Nanobody mutations at the surface of a Lactobacillus HicA toxin

The target was a HicA-family addiction module toxin from Lactobacillus, possibly a single domain of the protein. Its binding site joined a loop and its flanking strands with two helix ends and the residues following them.

Target sequence: MVKRRDIINDLKSKGMIIDEGKRNNRHAKIINPYNNLKAPLARHREISFFTVKALYKELGLDEPISLKR

Starting nanobody: EVQLVESGGGLVQPGGSLRLSCAASGRTSSNFVMAWFRQAPGQEREFVAGIVLKYDSTLYADSVRGRFTNSRDNSKNTLYLQMNSLRAEDTAVYYCAAGRPRPGVGFLDPSNVDYWGQGTLVTVSS

Predicted structure:
Amino acid sequence: MVKRRDIINDLKSKGMIIDEGKRNNRHAKIINPYNNLKAPLARHREISFFTVKALYKELGLDEPISLKR
Amino acid sequence: EVQLVESGGGLVQPGGSLRLSCAASGRTSSNFVMAWFRQAPGQEREFVAGIVLKYDSTLYADSVRGRFTNSRDNSKNTLYLQMNSLRAEDTAVYYCAAGRPRPGVGFLDPSNVDYWGQGTLVTVSS
């Protein structure tokens, strides 16, 4: 499991845009402005590493080696 | 104006590795993406890998993700592409590219590239 805050911090350090959206949205929208790809991020405090890998692939980013399981 | 010179292309066997270099000269901006594209005979140029200079973040096409690593020299304008686990379908002329991303379009389309190198040939064959 990977903490959501660590995912957000890593994405920001890579130039990704985090659109948290409205309070009722179940997912934030992550936008890669450099390739115009987008991916959802759940609001759970912890997220499986499998889901994190899929998120980074959907954004066209390298695998997130620095994130905890 | 930016000039890009590729080197390191050659003949390699399937499963092998090769490292390409792109030397950039002229004025670059932290706003630039530096990237590799490739073109096989009869095909359009396709994006391979890129580095966003402002964040040092790397981008990859799905077909090369996990096999290719894009990086650059810390104090120089040299872009590297480390290519591992090479396959016959990786055979192409590889071009270094640079430019500014445009809102809503991204850097994946060759028509949005500001500067091209002359290319270096990579052949993957037994």

Every structure and effect described here was computed, and none was measured. Numbering is sequential along each chain, not by an antibody scheme.

In the starting model, the binder's V52 and Y55 in CDR2 and P101 in CDR3 gathered around target Y34. The binder's S57 met target K14, while its framework residues Y60 and R65 hydrogen-bonded to the backbone of target G60 and L61. Each variant was compared with the parent sequence, the best design up to that point. Mutations always refer to the binder.

As a result of F107L+L108N, much of the predicted affinity was lost. In CDR3, F107 had shared a backbone hydrogen bond with target Y34, and L108 had rested against target N35. The variant could not be placed reliably. Leucine can make the same backbone bond, so the contacts left the loss unexplained.

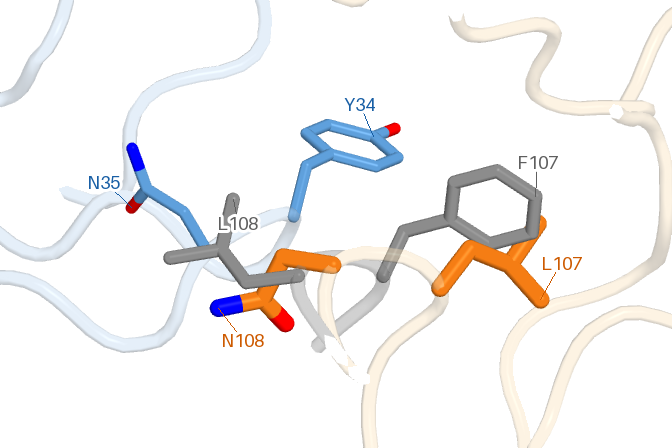
F107L+L108N overlaid on the parent pose near target Y34 and N35, with old side chains gray, new ones orange and target residues blue. Here and below, any dashes link polar atoms that lie close in one sampled model; the description keeps to bonds found in a majority of the models.

The S57I+L108N variant was predicted to leave the binder far less able to bind, and its position was uncertain. Isoleucine lacks the hydroxyl with which S57 had bonded to the backbone of target K14. That was a plausible cost, though inseparable from the change beside target N35.

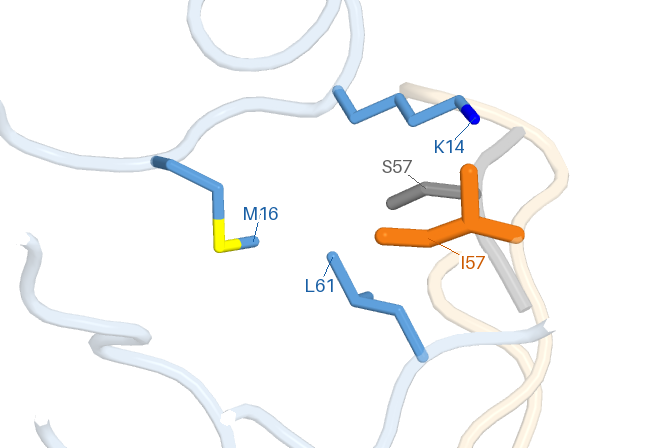
S57I with target K14, M16 and L61.

As a variant of the parent sequence, Y55S+F107Y was a much weaker binder in the prediction, with no dependable pose. The Y55 ring had covered target K14, G15 and Y34, a span probably beyond serine. F107Y added a hydroxyl of unknown effect.

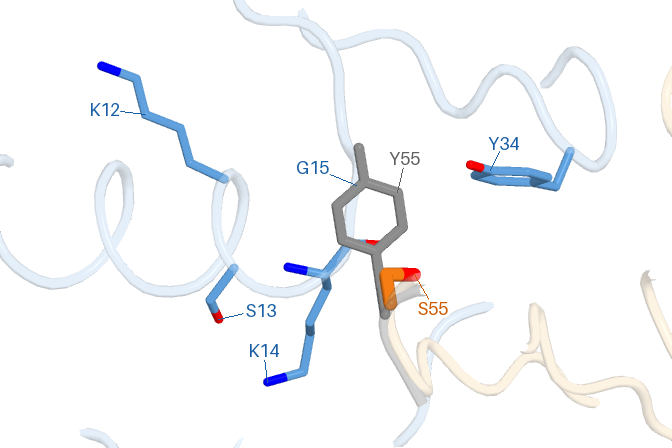
Y55S overlaid on the parent pose near target K14, G15 and Y34.

Provided L59G+P101L+F107Y was present, the binder's modelled hold loosened sharply and no clear placement emerged. The binder's L59 had grazed target Y34, L61 and their neighbors, and P101 had leaned on Y34. Introducing glycine and removing proline may have made both loops more flexible.

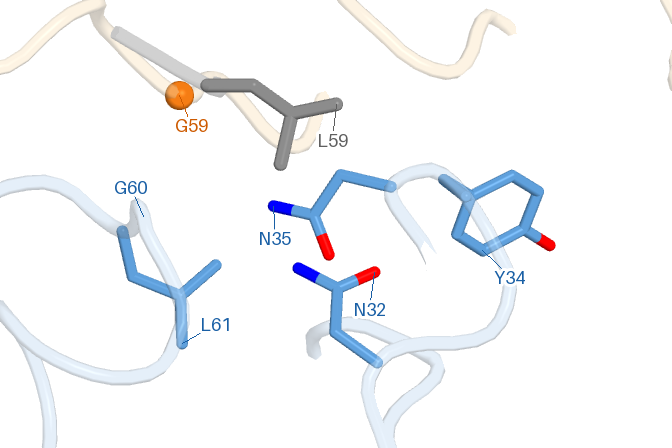
L59G overlaid on the parent pose near target N32, Y34, N35, G60 and L61.

Predicted binding under V33Y+P101L+G106L was severely impaired. V33 in CDR1 and G106 in CDR3 had only brushed target Y34, while P101 lay against it. Three larger side chains may have crowded that tyrosine, but the model was too uncertain to show it.

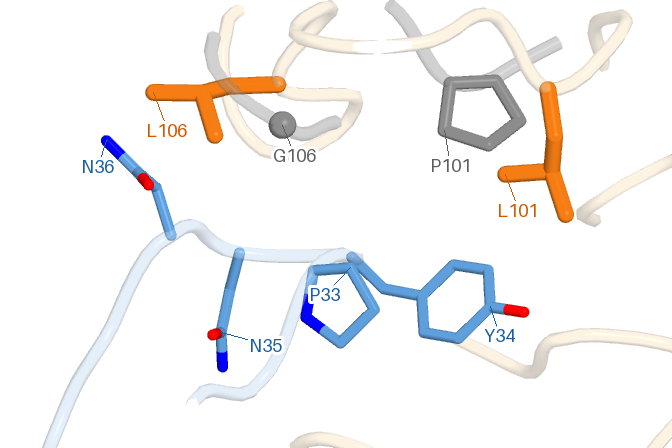
G106L and P101L overlaid on the parent pose near target P33 to N36.

As a result of S57T+P101S, computed affinity fell steeply and the pose became unreliable. Threonine kept a hydroxyl for the backbone of target K14 but added a methyl branch, while serine replaced the rigid proline ring beside target Y34. Either could have been responsible.

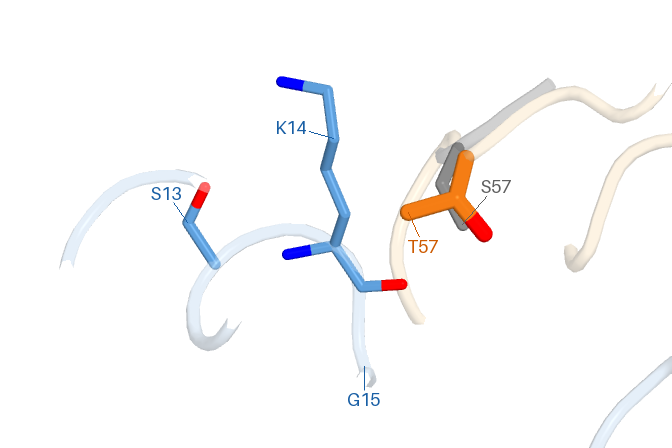
S57T overlaid on the parent pose near target S13, K14 and G15.

The V52I+L108N variant was expected to leave the binder better able to bind, and it became the parent sequence. I52 lay against target Y34 as valine had, perhaps filling the space better with its extra carbon. N108 kept the contact with target N35, now amide beside amide. Neither mutation could be credited alone, but L108N was evidently tolerable, shifting suspicion onto its earlier partners F107L and S57I.

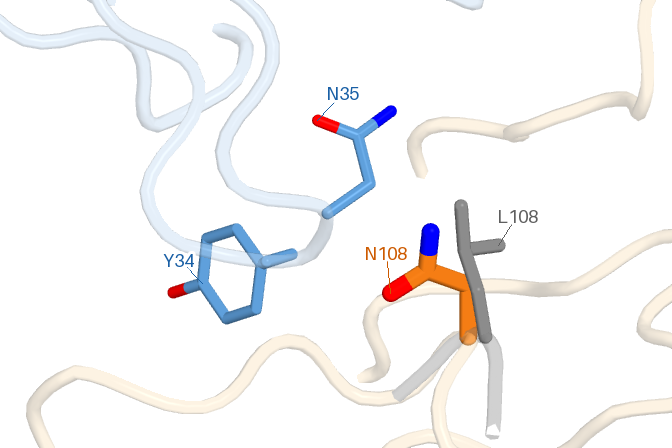
L108N with target Y34 and N35.

As a variant of this new parent sequence, S57I+G106L was a far weaker predicted binder, without a trustworthy placement. It removed the hydroxyl that bonded to target K14 and put a hydrophobic branch where glycine had skimmed target Y34, N35 and N36, a largely polar patch.

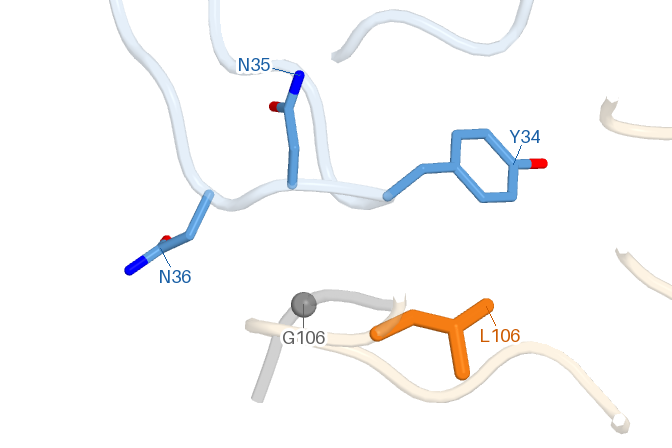
G106L with target Y34, N35 and N36.

Provided T58R+G106L+F107L was present, the computed hold slackened greatly, and the binder found no settled position. T58 in CDR2 had lightly met target G60, L61 and D62. Both CDR3 leucines, beside the target's Y34 loop, had appeared in earlier losses, so little could be inferred about the arginine.

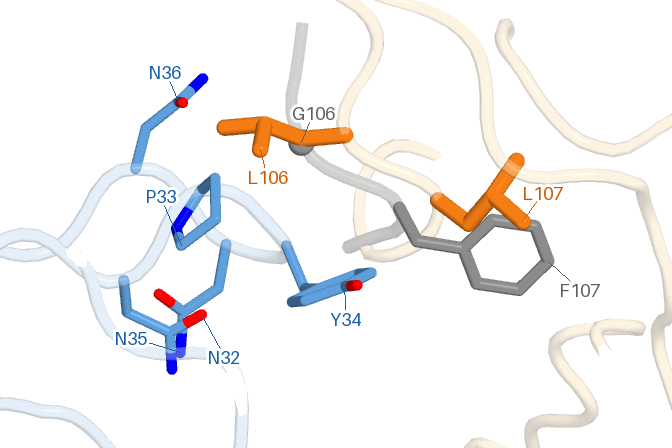
G106L+F107L overlaid on the parent pose near target N32 to N36.

Modelled binding under S57I+G99F+G106L was heavily impaired, again with an uncertain pose. G99 in CDR3 had made no lasting target contact. Phenylalanine there failed to rescue the pair of changes beside target K14 and N35.

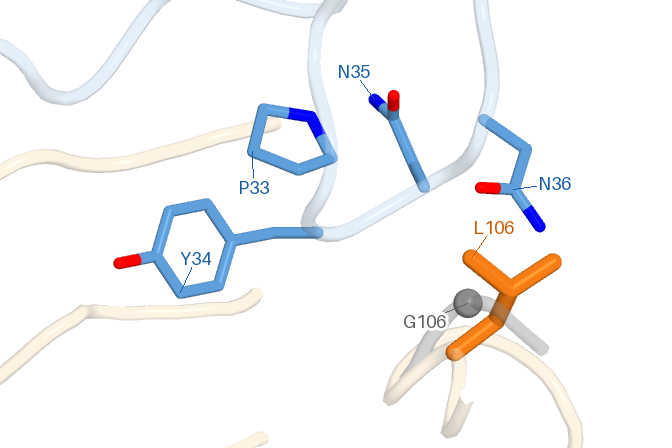
G106L overlaid on the parent pose near target P33 to N36.

As a result of T58R+R100K, predicted affinity was gained, and both mutations were carried forward. Where T58 had made only glancing contacts, R58 formed a backbone-to-backbone hydrogen bond with target D62. Its positive charge might also suit the acidic target D62 and E63, although no salt bridge was seen. Position 100 in CDR3 had no persistent target contact before or after.

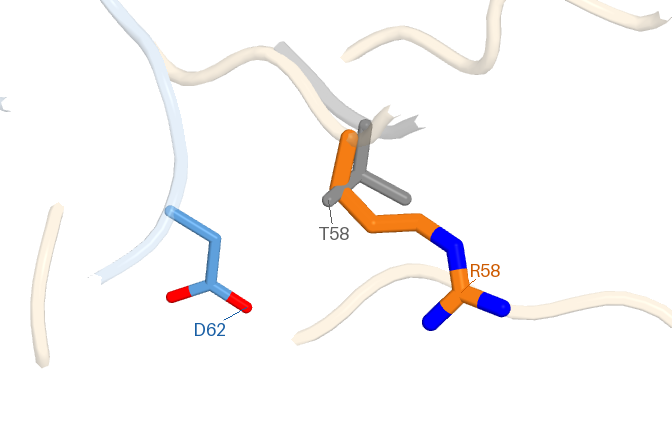
T58R with target D62.

The Y55R+G106K variant was predicted to leave the binder much less able to bind, and it could not be positioned with confidence. It gave up the ring over target K14, G15 and Y34, possibly bringing arginine's charge against that of K14. Lysine added a long, charged chain where glycine had skirted target N35.

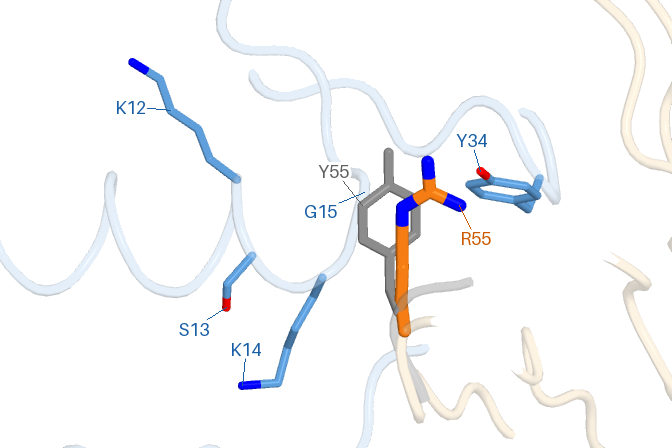
Y55R overlaid on the parent pose near target K14, G15 and Y34.

As a variant of the parent sequence, Y55W+P101I+N108T was computed to be a far weaker binder, with no reliable pose. Tryptophan kept aromatic character but added bulk, isoleucine replaced the proline against target Y34, and threonine replaced the amide beside target N35. The fit around Y34 may have depended on exact shape.

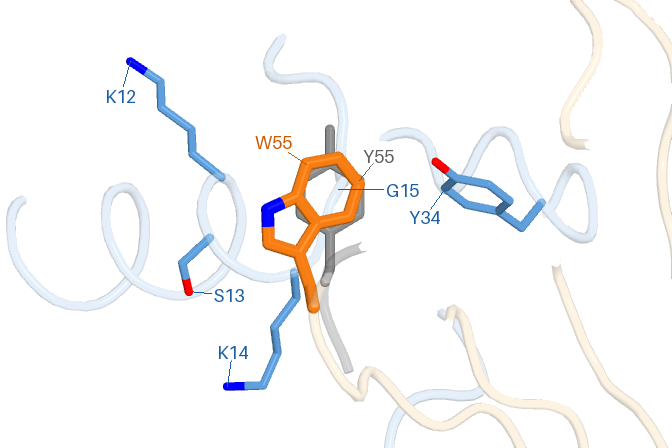
Y55W overlaid on the parent pose near target K14, G15 and Y34.

Provided S57N+G106L was present, the predicted hold weakened drastically and the placement was doubtful. Asparagine can donate a hydrogen bond but may reach too far to replace serine at the backbone of target K14. G106L, beside target N35, again clouded the interpretation.

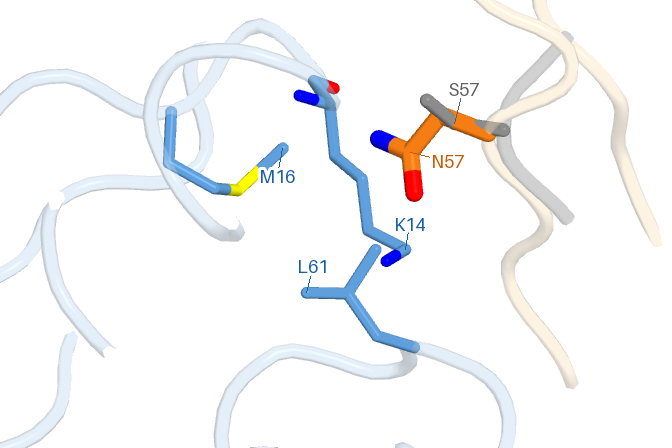
S57N overlaid on the parent pose near target K14, M16 and L61.

Expected binding under I52V+R58T+N108L was greatly impaired. These reversions restored the starting sequence except for K100. V52 still met target Y34 and L108 still met target N35, but T58 lost the backbone bond to target D62. This suggested that R100K alone could not supply the earlier gains.

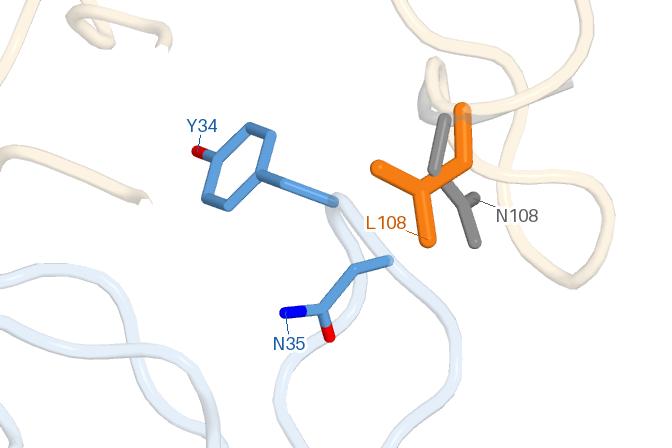
N108L with target Y34 and N35.

As a result of S30D+G106N+F107M, predicted affinity was gained, and this variant became the parent sequence. N106 settled against target N35, which glycine had only grazed, while N108 lost its contact there. Position 106 could therefore accept a side chain, and a compact, neutral amide may have suited the target's asparagines better than leucine or lysine. M107 kept the backbone bond to target Y34. Position 30 in CDR1 had no steady target contact in either form, and the individual contributions remained unresolved.

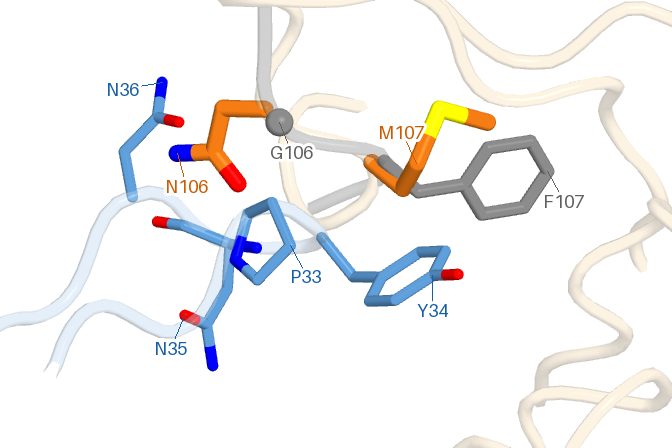
G106N+F107M with target P33, Y34, N35 and N36.

The best design overall was this last variant, S30D+V52I+T58R+R100K+G106N+F107M+L108N relative to the start. It was predicted to bind far better than the starting nanobody, with a confidently modelled interface.

Final sequence: EVQLVESGGGLVQPGGSLRLSCAASGRTSDNFVMAWFRQAPGQEREFVAGIILKYDSRLYADSVRGRFTNSRDNSKNTLYLQMNSLRAEDTAVYYCAAGKPRPGVNMNDPSNVDYWGQGTLVTVSS

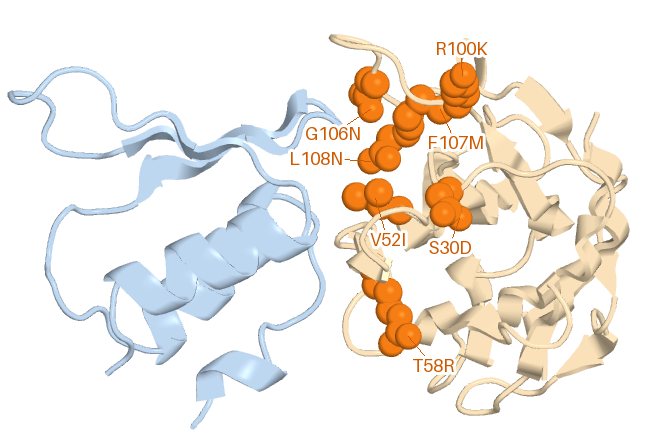
The final complex, with the target pale blue, the binder pale orange and side chains that differ from the start as orange spheres.

The predictions favored enclosing target Y34 with the binder's V33, I52, Y55 and P101: two aliphatic side chains, a tyrosine and a proline. They also favored hydrogen bonds to the target's backbone, from binder S57 to K14, R58 to D62, Y60 to G60, R65 to L61 and M107 to Y34. Binder L59 lay against target L61, the backbone of binder G104 bonded to target N36, and the small amide of binder N106 suited target N35.

The changes to avoid, by these predictions, were replacements of the binder's Y55, S57 or P101, leucine or lysine at 106, and leucine or tyrosine at 107. Every variant carrying one fared far worse, although each was tested only alongside other mutations. The models favored keeping serine's small hydroxyl at target K14 and the close fit around target Y34.